# Reading a nanobody interface on a TolC family protein

The binder covers a helical surface of a TolC family protein from Francisella tularensis, where aromatic and aliphatic side chains lie among polar and charged ones. Every structure here is computed, and each verdict on binding comes from a prediction about the interface rather than a measurement.

Target sequence: IYAKDEQTIITDTITAYFELLRAEQALKFQFANEAWNKKLYLTQKYQYNSGMVSYADFKTTAAQYRQAIADRVNAQRNFINAK

Starting nanobody (VHH): QVQLVESGGGLVQAGDSLRLSCAASGRTSSDYLMGWFRQALGKEREFVAVISWSDGYTYYTDSVKGRFTISRDNAKNTVYLQMNSLKPEDTAVYYCARLKLSGGGKFNSESSYHYWGQGTQVTVSS

Computed backbone of the complex, before any changes:
Amino acid sequence: IYAKDEQTIITDTITAYFELLRAEQALKFQFANEAWNKKLYLTQKYQYNSGMVSYADFKTTAAQYRQAIADRVNAQRNFINAK
Amino acid sequence: QVQLVESGGGLVQAGDSLRLSCAASGRTSSDYLMGWFRQALGKEREFVAVISWSDGYTYYTDSVKGRFTISRDNAKNTVYLQMNSLKPEDTAVYYCARLKLSGGGKFNSESSYHYWGQGTQVTVSS
């Protein structure tokens, strides 16, 4: 019983460590992805205000940027929860 | 219309280097992403690296960091993948892809990319 409890604790610790690594890598990616979508959004906002892109195209890009923000926030929460 | 053509694949030994090229036609703007994906036999296509055309921002999957370098040549409208210290697990068909400016999305997801090349085989023997 004691040896089995110790094995479970070791296994849980190893699992938690890999979950933290996965969450950290996911967060790094989401920050990079948000930065790219922000740049695209700002460029298309300027182009929309200048009449160079359609309202529909601009709205699509704005929605993708909003989604990228949400994805990064979710990844931040997941990282915090993994410690 | 954009067309992508990969070249530079081949058979090499572990530890060797190889440089892949992706020539793009029909460049329409300065703000887009060019990426490399690879697909090993029996596996799903996976993200390798991406470069932002406008500012040169790069991002690599963890398994190639420090060994692969993505770069671009504006004059030739070409993206390169310099692959150093190749390992047998790098064996795959390598695909060049372009993420369209109007779409956005996750740059490590193949569903975000609109234009694809036909691929070039890289085989690394031990």

Numbering runs sequentially along each chain, without an antibody scheme. Each variant alters the parent, meaning the best design so far, and all changes are in the binder.

## The CDR2 and CDR3 loops

What happens to binding of the target when the binder carries p.Tyr59Trp?

Prediction: Binding probably improves, and this variant becomes the parent. In CDR2, Tyr59 rests against target Phe29 and Ala32. Tryptophan keeps both and also reaches target Lys28, while binder Phe107 gains contact with target Trp36. The larger ring plausibly covers this patch more fully.

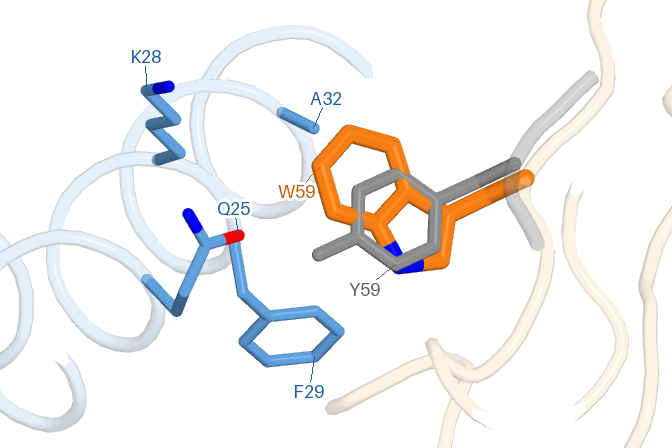
The p.Tyr59Trp change, with the old side chain gray, the new one orange, and target Gln25, Lys28, Phe29 and Ala32 blue. Throughout, dashed lines are the polar contacts of just the one model drawn; the text counts only contacts that most of the models share.

Does p.Ser52Glu + p.Gly104Ser + p.Gly105Arg make the binder stick better to the target?

Prediction: No, modelled binding is far worse, so the parent stays. Ser52 in CDR2 grazes target Lys39. In CDR3, Gly104 skims target Asn37, Leu40 and Gln64, and the Gly105 backbone hydrogen-bonds to Asn37. The variant cannot be placed reliably. Replacing the glycines may distort the loop, though no single change can be blamed.

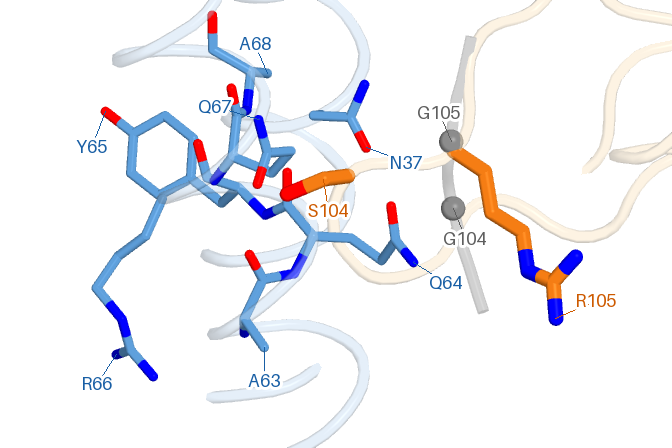
The p.Gly104Ser + p.Gly105Arg changes, overlaid on the parent's pose near target Asn37, Gln64 and Gln67.

In the computational model, does p.Gly104Arg tighten or loosen the complex?

Prediction: It loosens the modelled complex greatly and is dropped. Glycine's light touch on target Asn37, Leu40 and Gln64 gives way to an uncertain binding arrangement. A long, charged side chain may be hard to accommodate beside that leucine.

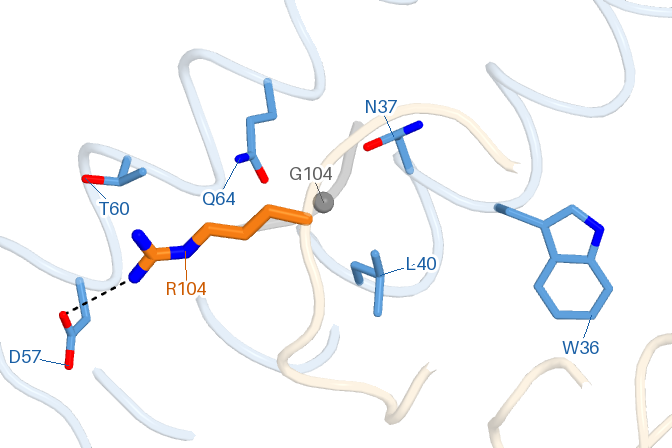
The p.Gly104Arg change beside target Trp36, Asn37, Leu40 and Gln64.

Does p.Trp59Asp + p.Gly104Leu push affinity up or down?

Prediction: Expected affinity goes sharply down, and the parent is retained. Binder Trp59 covers target Lys28, Phe29 and Ala32, but the variant yields no dependable complex. A small, charged aspartate seems a poor substitute for that ring, although leucine in place of the lightly touching Gly104 may contribute.

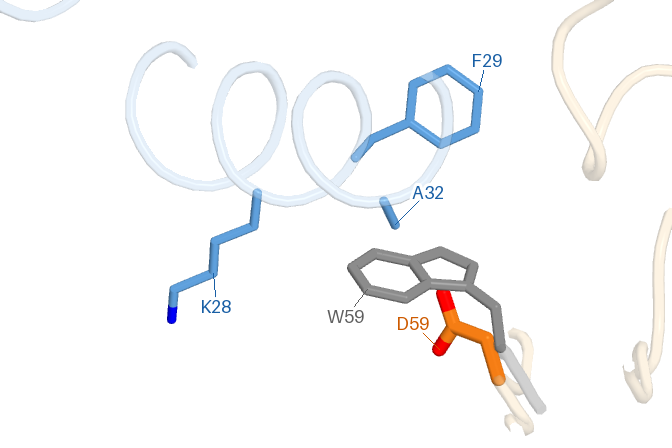
The p.Trp59Asp change with target Lys28, Phe29 and Ala32.

What happens to binding with p.Asp55Ser + p.Phe107Tyr?

Prediction: It probably deteriorates severely, so neither change is kept. Asp55 in CDR2 forms a salt bridge with target Lys39, while Phe107 in CDR3 nestles among target Phe29, Ala32, Asn33 and Trp36. The variant's contacts are unresolved. Serine removes the charge and tyrosine adds a hydroxyl that may be costly to bury; either could matter.

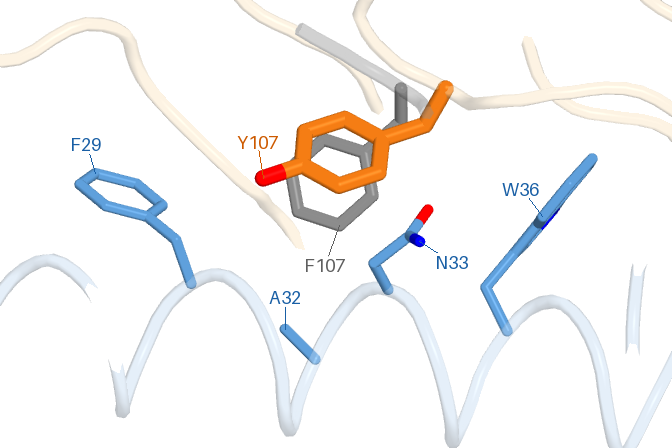
The p.Phe107Tyr change among target Phe29, Ala32, Asn33 and Trp36.

Would p.Trp59Glu + p.Gly103Trp + p.Phe107Tyr help the binder stick?

Prediction: No, computed binding is much worse, and the parent stands. Both binder rings facing target Phe29 and Ala32 are replaced by more polar groups, and CDR3 Gly103, which brushes target Thr60, Thr61 and Gln64, becomes bulky. No trustworthy structure emerges to show what the new side chains do.

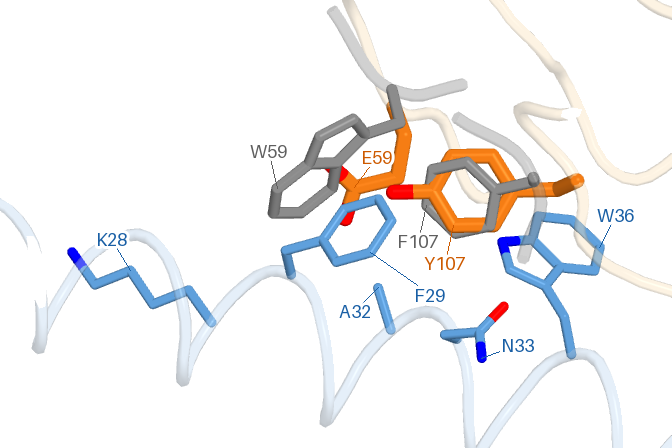
The p.Trp59Glu + p.Phe107Tyr changes facing target Lys28, Phe29, Ala32, Asn33 and Trp36.

Does p.Tyr57Phe tighten or loosen the modelled complex?

Prediction: It tightens the modelled complex, giving a new parent. Tyr57 in CDR2 only grazes target Ala32 in the outgoing parent, whereas phenylalanine settles against it. Losing the hydroxyl may suit the ring to alanine's nonpolar methyl group.

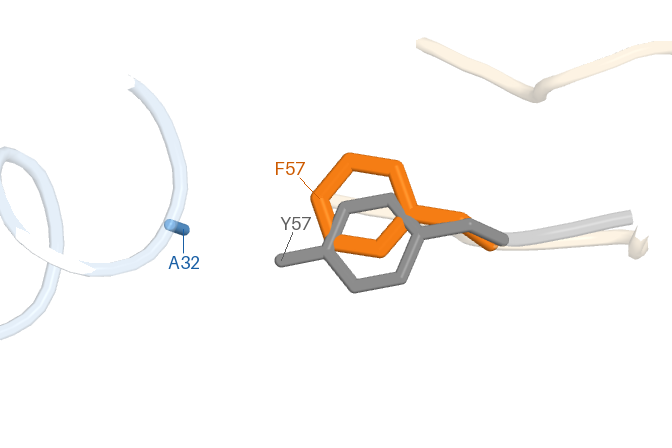
The p.Tyr57Phe change next to target Ala32.

Which way does p.Asn108Lys move affinity?

Prediction: Steeply down in the model, so asparagine stays. Asn108 in CDR3 lies against target Phe29, and with lysine the binder finds no convincing placement. Extra length or charge may be responsible, but the contacts cannot say.

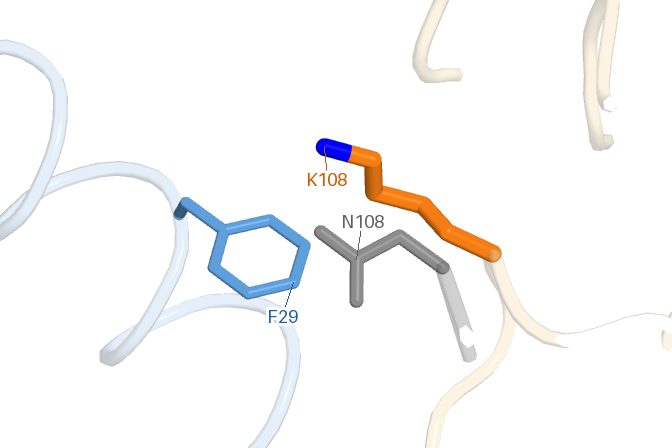
The p.Asn108Lys change next to target Phe29.

## Along CDR3

What happens to binding when the binder carries p.Gly104Phe?

Prediction: Binding probably deteriorates, and the parent is unchanged. Where glycine skims target Asn37, Leu40 and Gln64, phenylalanine presses against Trp36, Asn37 and Leu40. The added contact does not explain the loss; one possibility is a cost in loop conformation.

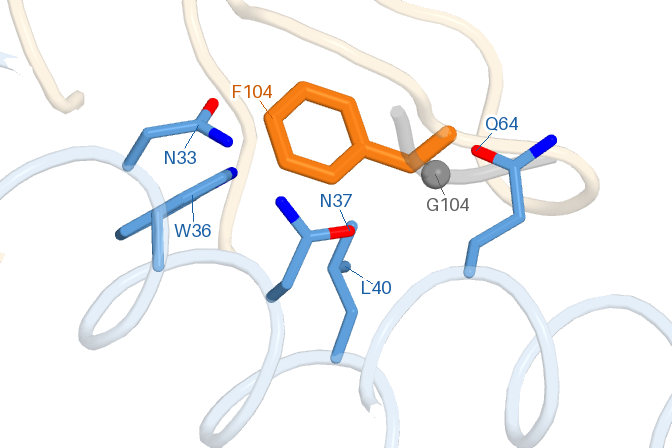
The p.Gly104Phe change with target Asn33, Trp36, Asn37, Leu40 and Gln64.

Does p.Leu101Pro + p.His114Asp make the binder hold on better?

Prediction: Yes, computed binding improves, and both changes enter the parent. Binder Leu101 leans on target Leu40, while proline only brushes Leu40 and Gln44. Binder Ser102 also loses its packing against target Asp57, and position 114 has no lasting contact before or after. These contacts do not explain the gain. Proline might stiffen the loop usefully, but its effect is not isolated.

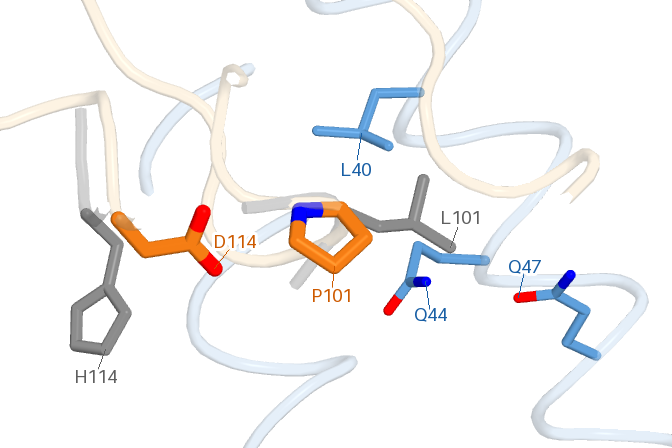
The p.Leu101Pro + p.His114Asp changes with target Leu40, Gln44 and Gln47.

In the model, is the complex tighter or looser with p.Ser102Leu + p.Gly105Asp + p.Phe107Val?

Prediction: It is expected to be far looser, and the variant is set aside. In the parent, Ser102 has only glancing contacts, the Gly105 backbone hydrogen-bonds to target Asn33 and Asn37, and Phe107 spans target Phe29 to Trp36. No reliable arrangement replaces this. Valine may underfill the ring's site, or aspartate may disturb the backbone fit.

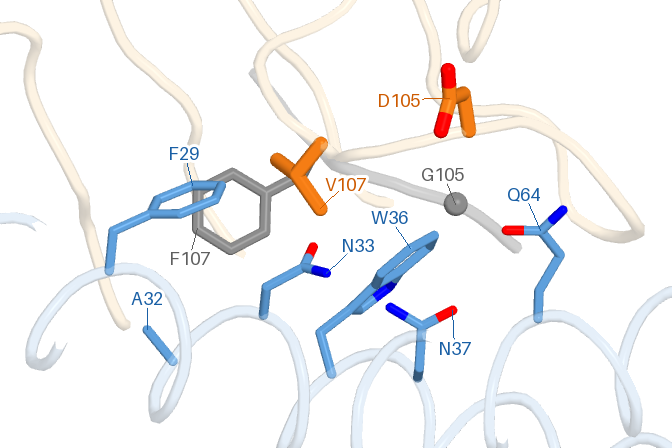
The p.Gly105Asp + p.Phe107Val changes, overlaid on the parent's pose near target Phe29, Asn33, Trp36 and Asn37.

Does p.Leu99Val + p.Gly103Leu + p.Gly105Phe raise or lower affinity?

Prediction: Modelled affinity falls a long way, so the parent remains. Shortening binder Leu99 loses contact with target Trp36. Position 103 gives up its backbone hydrogen bond to target Thr61 and merely grazes Gln64. Phe105 keeps the backbone bond to target Asn37 but not to Asn33, which also loses its packing with binder Lys106. Together, the changes appear to unseat the loop.

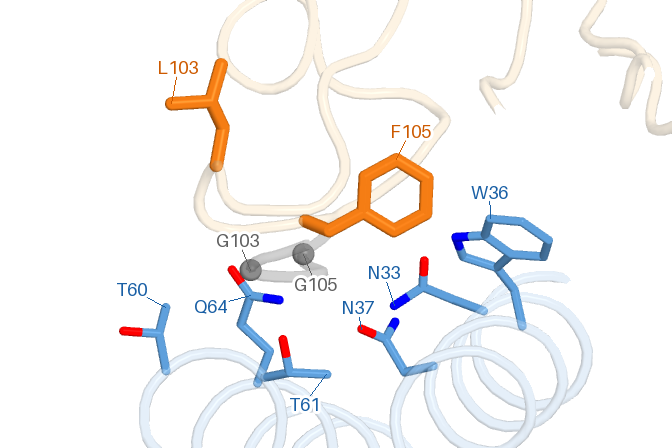
The p.Gly103Leu + p.Gly105Phe changes near target Asn33, Asn37, Thr61 and Gln64.

## CDR1 and its neighbouring loops

How does binding respond to p.Leu33Thr + p.Phe57Leu + p.Gly104Ser?

Prediction: It probably deteriorates badly, and nothing is carried forward. Leu33 in CDR1 meets target Trp36, binder Phe57 meets target Ala32, and binder Gly104 touches lightly nearby. The variant's placement is uncertain, but shrinking the nonpolar side chains plausibly leaves this surface less well covered.

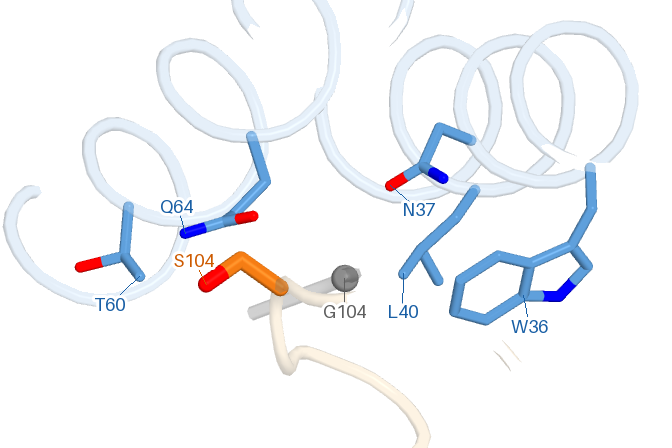
The p.Gly104Ser change, overlaid on the parent's pose near target Trp36, Asn37, Leu40 and Gln64.

Does p.Tyr32Val make the binder stick better?

Prediction: No, computed binding stays roughly where it was, and the parent keeps tyrosine. In CDR1, Tyr32 rests on target Trp36, which valine scarcely reaches. That ring contact therefore seems dispensable here.

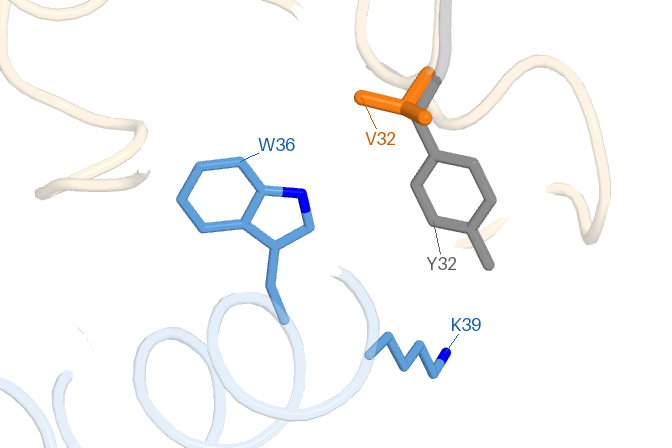
The p.Tyr32Val change beside target Trp36 and Lys39.

Does p.Ser30Thr + p.Asp31Glu + p.Gly104Phe tighten or loosen the modelled complex?

Prediction: It tightens the modelled complex, and this variant becomes the parent. CDR1 positions 30 and 31 make no persistent target contact before or after. Phe104 turns glycine's light touch into packing against target Trp36, Asn37 and Leu40. Binder Ser52 and Phe57 gain contact with Trp36, while binder Leu99 loses it. Since p.Gly104Phe alone fares worse in an earlier parent, the gain may depend on the CDR1 changes or the inherited p.Leu101Pro + p.His114Asp.

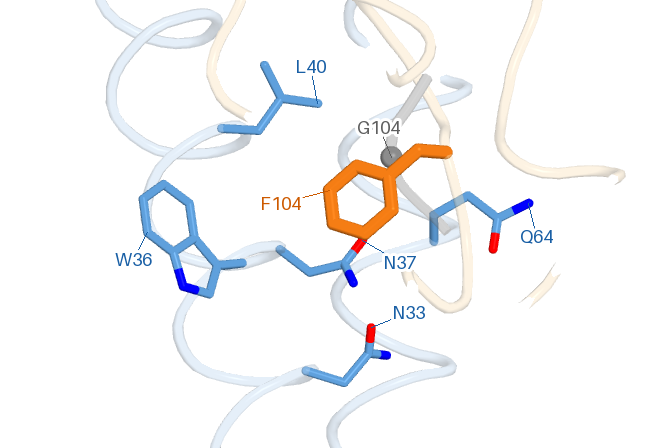
The p.Gly104Phe change among target Asn33, Trp36, Asn37, Leu40 and Gln64.

Does p.Lys106Leu push affinity up or down?

Prediction: Expected affinity drops heavily, so lysine stays. Lys106 in CDR3 lies along target Phe29 and Asn33 and forms a salt bridge with Asp71; leucine retains only Phe29. Binder Pro101 loses its backbone bond to target Gln44, and binder Gly103 switches its bond from target Thr61 to Gln64. Binder Phe104 trades target Trp36 for Ala63 and Gln64. The charge pair may hold the whole loop in position.

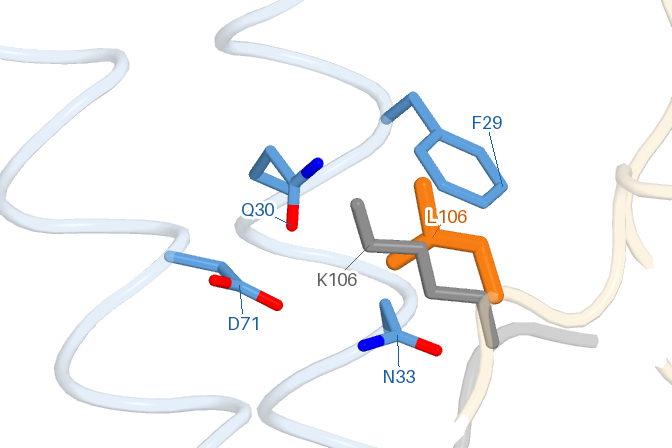
The p.Lys106Leu change with target Phe29, Gln30, Asn33 and Asp71.

## The whole interface

The best design carries p.Ser30Thr + p.Asp31Glu + p.Tyr57Phe + p.Tyr59Trp + p.Leu101Pro + p.Gly104Phe + p.His114Asp. It is predicted to bind far better than the starting nanobody, with a confidently modelled interface.

Final sequence: QVQLVESGGGLVQAGDSLRLSCAASGRTSTEYLMGWFRQALGKEREFVAVISWSDGFTWYTDSVKGRFTISRDNAKNTVYLQMNSLKPEDTAVYYCARLKPSGFGKFNSESSYDYWGQGTQVTVSS

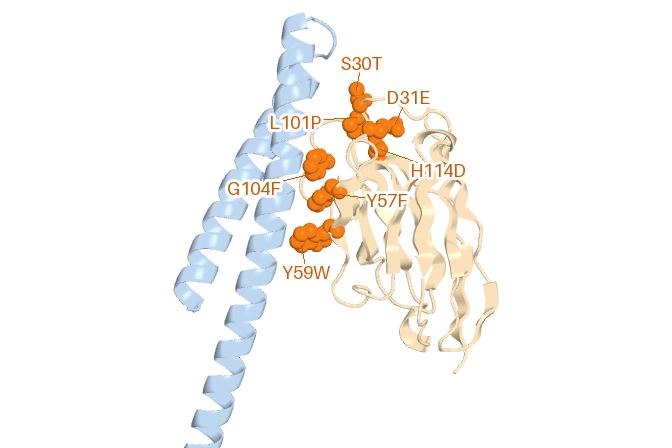
The final complex, with the target pale blue, the binder pale orange, and side chains that differ from the start as orange spheres.

The predictions favor nonpolar cover over target Phe29, Ala32 and Trp36. Binder Trp59 and Phe57 have the clearest support, since each improves modelled binding alone. Leu33 and Phe107 complete that cover, although they are replaced only in combinations. Phenylalanine at binder position 104 appears to depend on context, and the ring at 32 seems optional.

Around this core, the predictions favor binder Lys106 opposite target Asp71 and binder Asn108 against target Phe29. Less directly, they support binder Asp55 opposite target Lys39, and glycines at 103 and 105, whose backbones bond to target Thr61 and to Asn33 and Asn37, respectively. They disfavor arginine at 104, leucine at 106 and lysine at 108, along with combinations that put an acid at 59, replace Phe107 or enlarge those glycines.